The target is an MPN domain-containing protein.

Target sequence: MIQLTTSHLQIIYNHAEGAYPEECCGILLGIASGSNKECVTVITTKNVWNTEEEPTIFTNQEGSRNSRYTISPRDLMVAQKQAREESLNIIGIFHSHVDNLAVPSEFDREYAWHSYSYIIVSVYDGKSRDIRSWCLDEKYGFQEEVVQY

Starting binder: DEEEEENAENRRKMIKIMLKLLKKVKKQGGGDPDAIEFLLNQIAEFLDPDYHVTEKQVKRREAFFKQFEKYVKEEKKKQ

Backbone model:
Amino acid sequence: MIQLTTSHLQIIYNHAEGAYPEECCGILLGIASGSNKECVTVITTKNVWNTEEEPTIFTNQEGSRNSRYTISPRDLMVAQKQAREESLNIIGIFHSHVDNLAVPSEFDREYAWHSYSYIIVSVYDGKSRDIRSWCLDEKYGFQEEVVQY
Amino acid sequence: DEEEEENAENRRKMIKIMLKLLKKVKKQGGGDPDAIEFLLNQIAEFLDPDYHVTEKQVKRREAFFKQFEKYVKEEKKKQ
Repeated sequence: MIQLTTSHLQIIYNHAEGAYPEECCGILLGIASGSNKECVTVITTKNVWNTEEEPTIFTNQEGSRNSRYTISPRDLMVAQKQAREESLNIIGIFHSHVDNLAVPSEFDREYAWHSYSYIIVSVYDGKSRDIRSWCLDEKYGFQEEVVQY
Repeated sequence: DEEEEENAENRRKMIKIMLKLLKKVKKQGGGDPDAIEFLLNQIAEFLDPDYHVTEKQVKRREAFFKQFEKYVKEEKKKQ
């Protein structure tokens, strides 16, 4: 279970809708106790998938930012520093799916970290329609996590 | 059995890549504590034998860590 506030949701929705028709992304800071997570801070980040700023060796194999996302190492390190300074942890990542379900793709699974929650916002025609959270199990498969708000 | 051996090999490769990067961060970054903590957390994930690691995950992590190394070098120059 991951706990969000209405304020956190508004930040996530605004970022997702503002990025439409591209996928948005960002970082969640908070506190984890067993399988329970409490979000304290939502950090919006730039989707740098296949940009001139952050090219990857995979740029020619799969889609555009309309169906892929990447968070830069810089943004991750800024978030790690902020988490340490505030006595929090990075507890998850959020991103949006453009005109698609809030269900992780195979690509999402291949990039996922076991300890993080993966929140996906479904955005249709520029409007947020659904929000779900997912965690990897020990067999590296996503299991849906309850979002409490 | 073959899947288990492949998983074990992928985990060893992943850990080797991250340990090599950790050594570089300690030398190049002057021991940036946030970069070290991030890498240690990622290494810990692969120490659990119950978690599976695929060849695709190794490749994607390797690409990410190459970009991470560039970031650390650039931040060191600013200091």

Every structure and binding outcome here comes from a structure prediction model; nothing is measured in an assay.

## Mutant 1: R61H

We begin with R61H, in the binder's third helix, and predicted affinity increases. Arg61 hydrogen-bonds to the backbone of target Tyr111 and Ala112 and rests against Trp113. Histidine gives up the Ala112 bond but packs against both aromatic residues, so a compact ring may fit here better than a long, flexible chain. Binder Glu75 also gains a salt bridge to target Arg74. This becomes the current lead.

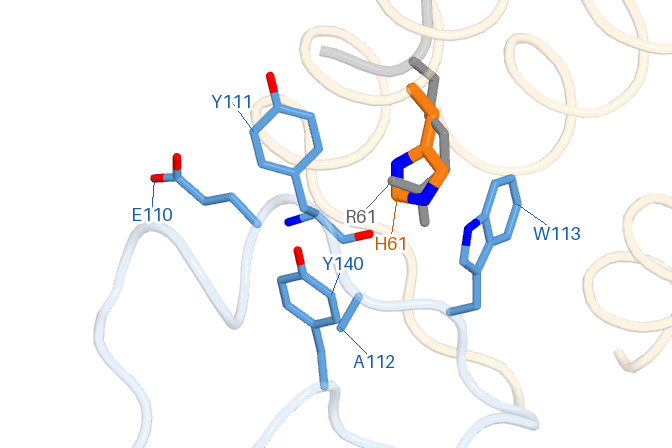
R61H, with the old side chain in gray, the new one in orange, and target residues including Tyr111, Ala112 and Trp113 in blue. Each close-up shows one of several predicted models, with close polar atoms joined by dashes; a bond that most other predictions lack is treated as absent in the text.

## Mutant 2: F38V

With F38V, in helix 2, the modelled interface deteriorates sharply. In the current lead, Phe38 lies against target Met77 and Gln80. With valine there, the model cannot place the binder reliably. Both side chains are hydrophobic, so the likely problem is that valine lacks the ring's reach and surface. We keep Phe38.

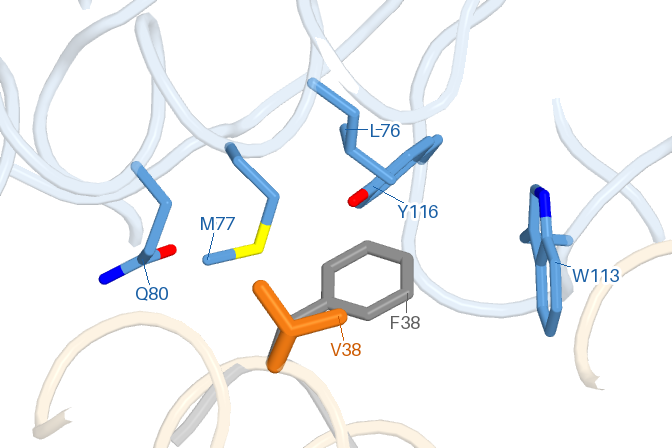
F38V beside target Leu76, Met77, Gln80 and Trp113.

## Mutant 3: P33E

P33E, also in helix 2, leaves predicted affinity about where it is. Pro33 has no consistent partner, whereas glutamate forms a salt bridge with target Arg84. Binder Glu37 gains a hydrogen bond to target Gln80, and binder His61 trades the backbone of target Tyr111 for that of Glu110. Notice that attractive new contacts need not add up to a gain. The current lead stays.

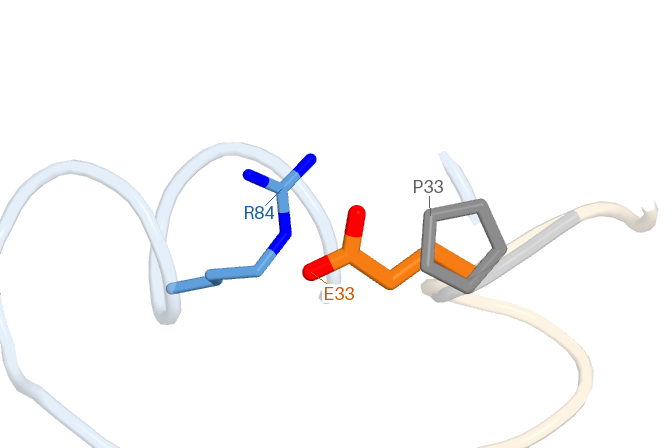
P33E beside target Arg84.

## Mutant 4: F38Y, E45R, T54S, E75Q

Together, F38Y, E45R, T54S and E75Q are predicted to weaken binding greatly. No dependable pose emerges, so we have only the old contacts to go on. Binder Phe38 touches target Met77 and Gln80, binder Glu45 hydrogen-bonds to target His114 and Ser115, and the binder's loop residue Thr54 meets target Tyr140. Neutralizing binder Glu75 also removes the charge that pairs with target Arg74. Any of these edits could contribute, and none is kept.

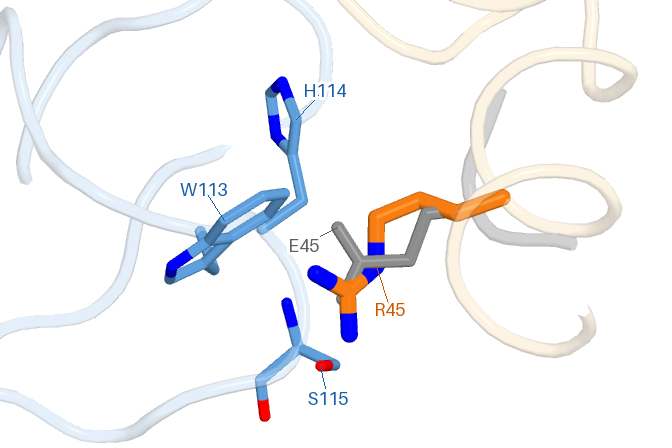
E45R laid onto the earlier design's pose, near target Trp113, His114 and Ser115.

## Mutant 5: R60H

R60H, in helix 3, underperforms the current lead in silico. Arg60 stretches along target Phe107, Glu110 and Tyr111, forming a salt bridge with the glutamate. Histidine swaps Phe107 for target Phe58 and offers Glu110 a hydrogen bond instead. Next door, binder His61 loses its bond to the Tyr111 backbone. This acidic spot probably prefers a long, positive side chain to a mostly neutral ring, and Arg60 remains.

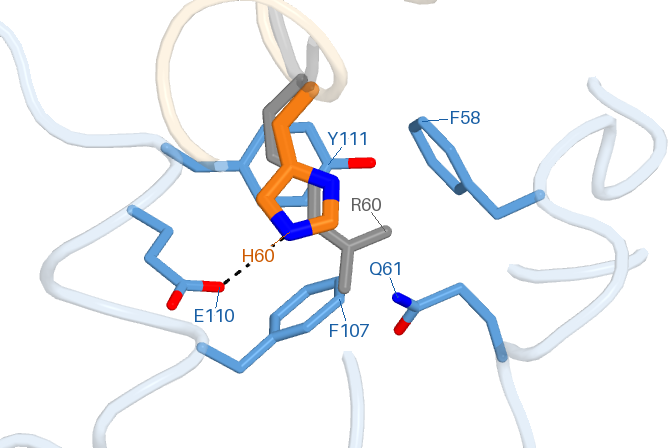
R60H among target Phe58, Phe107, Glu110 and Tyr111.

## Mutant 6: D34M, Y51R

Now take D34M with Y51R: the modelled interaction gets much weaker. Binder Asp34, in helix 2, touches target Gln80 and Lys81 and pairs with the charge of Arg84. Binder Tyr51, in the loop, leans on target His114. The edits remove an acid and an aromatic ring, but the mutant's placement is too uncertain to say which matters. Both are dropped.

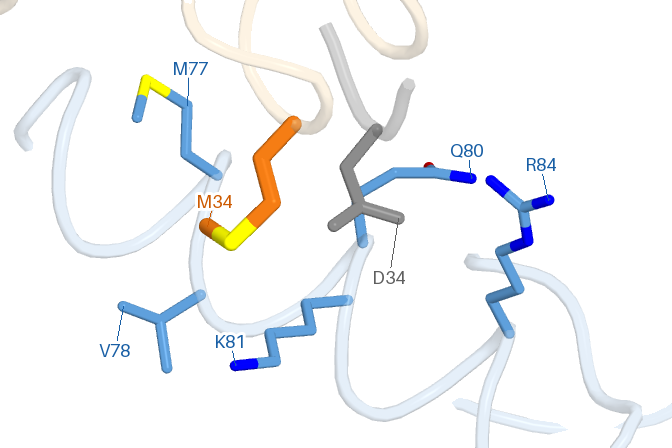
D34M near target Gln80, Lys81 and Arg84.

## Mutant 7: D34E, E45D, F64I, Y71L

With D34E, E45D, F64I and Y71L, predicted affinity decreases steeply. The binder's acids keep their charge but change their reach, toward target Arg84 and Ser115 respectively. Helix 3 loses the ring of Phe64, which covers target Leu76 and Trp113, and that of Tyr71, which covers target Pro73, Arg74 and Met77. Lost aromatic packing is a plausible cause, though there is no trustworthy pose to check. The current lead stands.

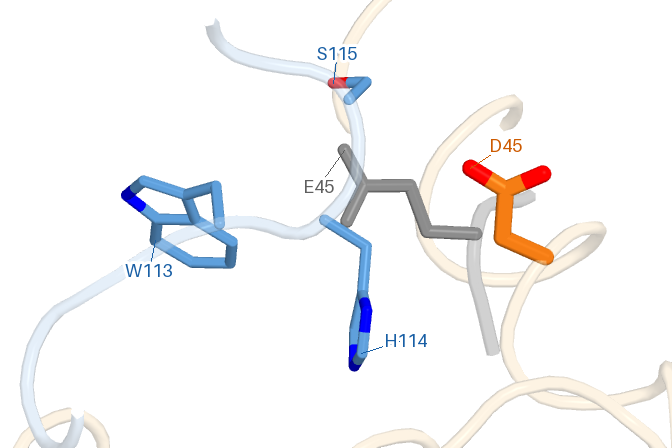
E45D superimposed on the earlier design's pose, with target Trp113, His114 and Ser115.

## Mutant 8: Q42N, K56W, Q57L, F65Y

The combination of Q42N, K56W, Q57L and F65Y underperforms badly in silico. In the current lead, Gln42 and Phe65 reach target Trp113 from helices 2 and 3. Binder Lys56 forms a salt bridge with target Glu110, and binder Gln57 touches target Tyr140. Disturbing the tryptophan's neighbours or losing the charge pair might explain why the model finds no convincing arrangement. We carry nothing forward.

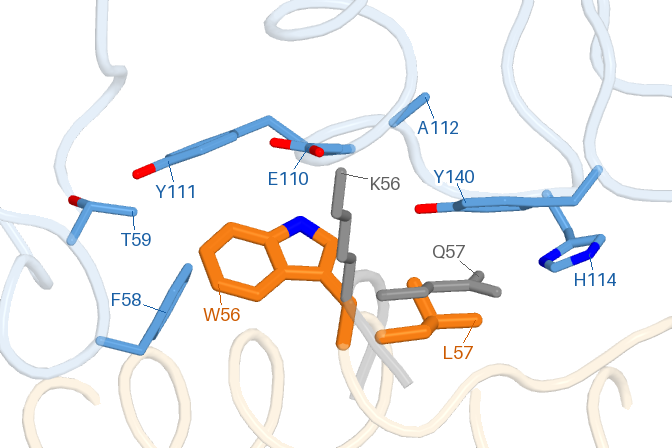
K56W and Q57L with target residues including Glu110, Tyr111 and Tyr140.

## Mutant 9: F68L

F68L, in helix 3, is predicted to strengthen binding. Leucine touches the same target residues as phenylalanine, Pro73 and Met77, so the differences lie elsewhere. Binder Phe38 now reaches target Leu76 and Trp113, binder Phe46 moves from Trp113 to target His114, and binder Glu45 loses its bonds to the target backbone. Perhaps the smaller side chain lets the helices settle more snugly on the hydrophobic patch. This is now the current lead.

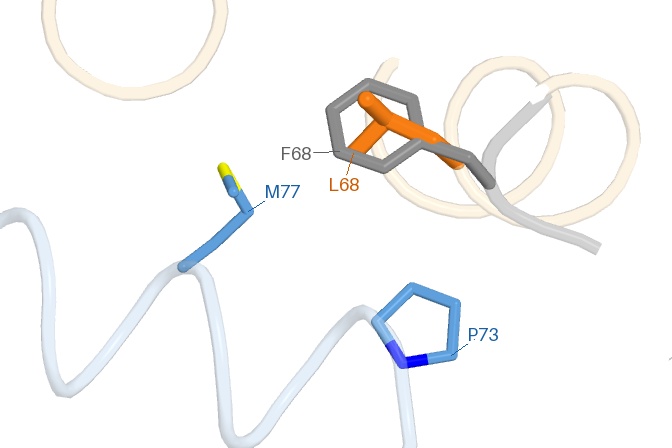
F68L against target Pro73 and Met77.

## Mutant 10: P33S, F38V, F64L, Y71F

Under P33S, F38V, F64L and Y71F, the modelled interface deteriorates severely, with no reliable pose. Binder Pro33 only grazes target Arg84, but binder Phe38 and Phe64 both press on target Leu76 and Trp113, and binder Tyr71 meets target Arg74 and Met77. We have seen F38V do great damage alone, so it could be enough here, which leaves the other edits hard to judge. All are discarded.

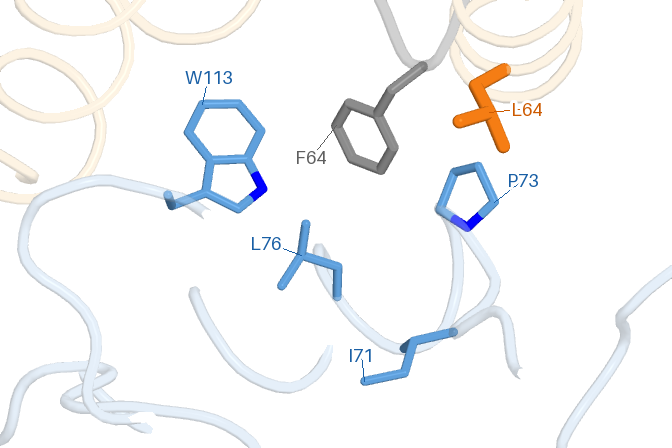
F64L among target Ile71, Pro73, Leu76 and Trp113.

## Mutant 11: F38K, E45D

Pair F38K with E45D, and predicted affinity decreases dramatically. Lysine brings a charge to where binder Phe38 nestles among target Leu76, Met77 and Trp113, while aspartate shortens the side chain touching target Ser115. Burying a charge in nonpolar surroundings is costly, so lysine is the likelier culprit, although the pose is unresolved and the edits are not separated. Neither is retained.

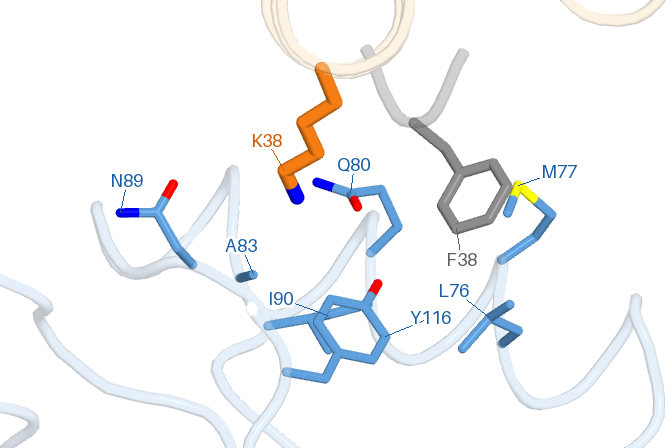
F38K laid onto the earlier design's pose, near target Leu76, Met77 and Gln80.

## Mutant 12: E6R

E6R, in helix 1, performs about the same as the current lead in silico. Neither glutamate nor arginine makes lasting contact with the target, which presumably explains why even a charge reversal matters so little. The binder keeps Glu6.

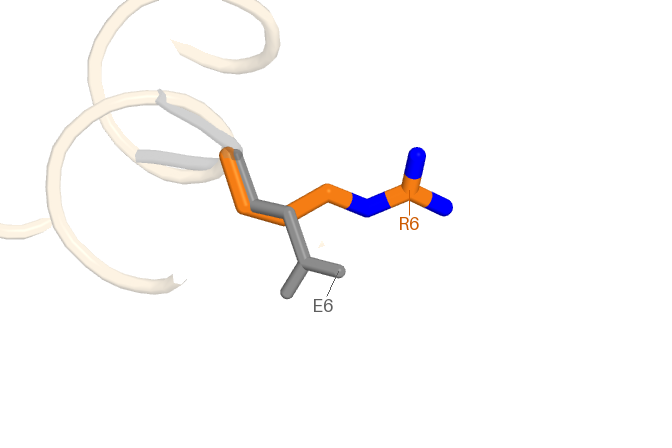
E6R, with no target residue close enough to be drawn.

## Mutant 13: D34A, E45G, H52P, V72L

With D34A, E45G, H52P and V72L, the modelled interaction gets stronger. Binder Ala34 still touches target Gln80 and Lys81, while the salt bridge to target Arg84 passes to binder Glu37. Binder Gly45 exchanges packing against target Ser115 for a hydrogen bond from its own backbone to target His114.

In the binder's loop, His52 has a backbone bond with target Glu138 and contacts Lys139 and Tyr140; proline instead rests on Glu138 and bonds through its backbone to target Arg109. Binder position 72 has no steady partner either way. We cannot credit any one edit, and all four enter the current lead.

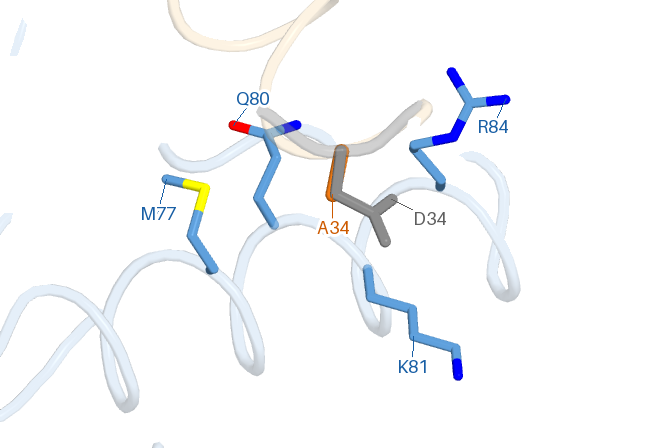
D34A beside target Met77, Gln80, Lys81 and Arg84.

## Mutant 14: D50K

D50K, in the loop, leaves predicted binding essentially unchanged. Binder Asp50 sits close to the like charge of target Glu138. Lysine removes that apparent repulsion and keeps the contact, and binder Gln57 picks up target Glu110. You might expect a benefit, and the contacts do not explain its absence. Asp50 stays.

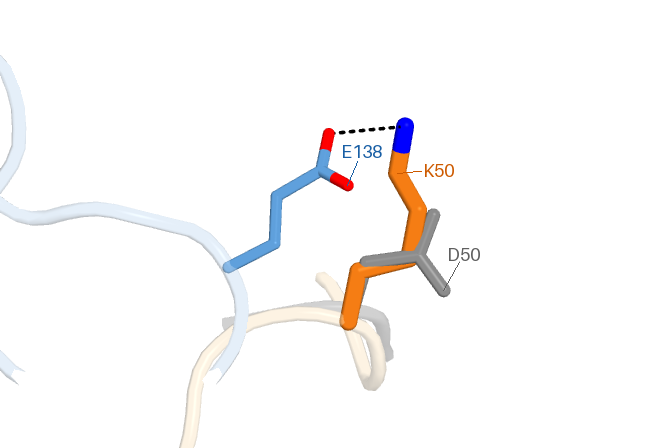
D50K next to target Glu138.

## Mutant 15: P33E, Y51N

P33E returns, this time with Y51N, and the modelled interface improves. Binder Glu33 lies against target Arg84, which proline only brushes. Binder Tyr51 contacts target His114 and Leu136, whereas asparagine meets target Tyr140, and binder Asp48 gains a hydrogen bond to that same tyrosine. Binder Gly45 loses its bond to His114.

Since P33E alone makes little difference in mutant 3, the loop's new contacts may be responsible, but the surrounding design has changed too. Both edits join the current lead.

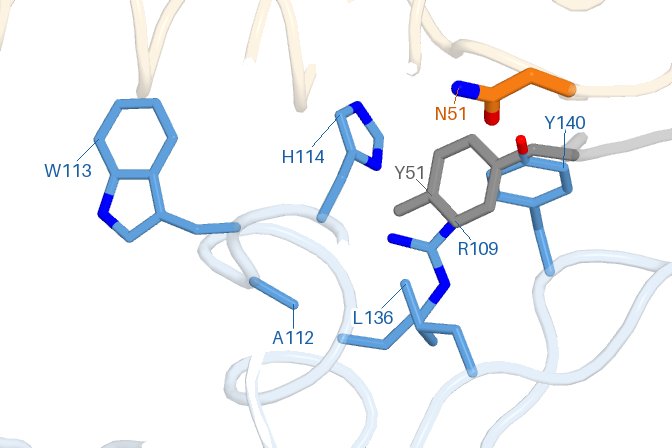
Y51N with target residues including His114, Leu136 and Tyr140.

## Mutant 16: E33M, N51P, K56A, F64V

E33M, N51P, K56A and F64V are predicted to weaken binding substantially. The original side chains at binder positions 33, 51 and 56 touch target Arg84, Tyr140 and Glu110, respectively, and binder Phe64 spans target Pro73, Leu76 and Trp113. Valine may underfill that patch, and proline may distort the loop, but the model gives no credible placement to tell us. The current lead is unchanged.

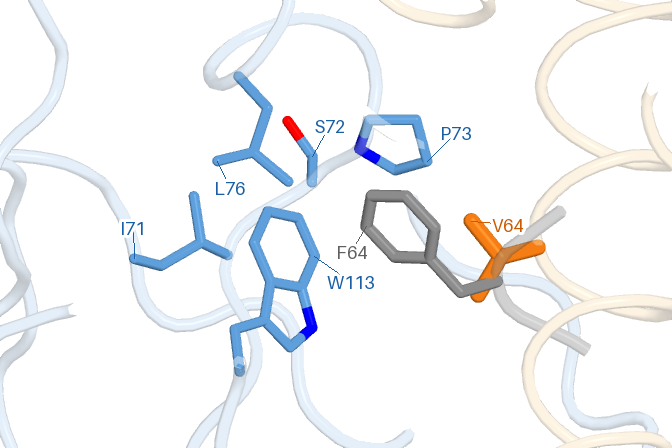
F64V near target Pro73, Leu76 and Trp113.

## What the predictions favor

The best design is mutant 15, which far outperforms the start in silico and has a confidently predicted interface. It carries P33E, D34A, E45G, Y51N, H52P, R61H, F68L and V72L.

Final binder: DEEEEENAENRRKMIKIMLKLLKKVKKQGGGDEAAIEFLLNQIAGFLDPDNPVTEKQVKRHEAFFKQLEKYLKEEKKKQ

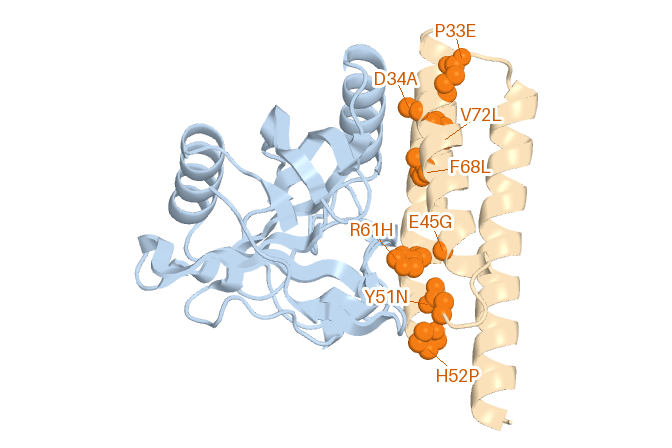
The whole final complex, with the target in pale blue, the binder in pale orange, and side chains that differ from the start as orange spheres.

So what does this target want? First, the predictions favor hydrophobic cover over target Pro73, Leu76, Met77 and Trp113, supplied by binder Phe38, Phe64, Phe65, Leu68 and Tyr71. The case for phenylalanine is clearest at position 38. Every mutant replacing Phe64 also fares far worse, though always alongside other edits. Size needs tuning site by site, since leucine beats phenylalanine at 68.

Around that patch, they favor arginine at binder position 60, facing target Glu110, and histidine at 61, against target Tyr111 and Trp113. In the best model, binder Glu37 and Glu75 pair with target Arg84 and Arg74, and binder Asp48, Asn51 and Pro52 gather around target Tyr140, although these contacts are not tested individually. Small residues are acceptable at binder positions 34 and 45.

Finally, the predictions argue against a small or charged side chain at binder position 38, against trading Arg60 for histidine and, more tentatively, against removing the ring at 64. They also give little reward for simply adding a salt bridge or relieving a repulsion at the rim.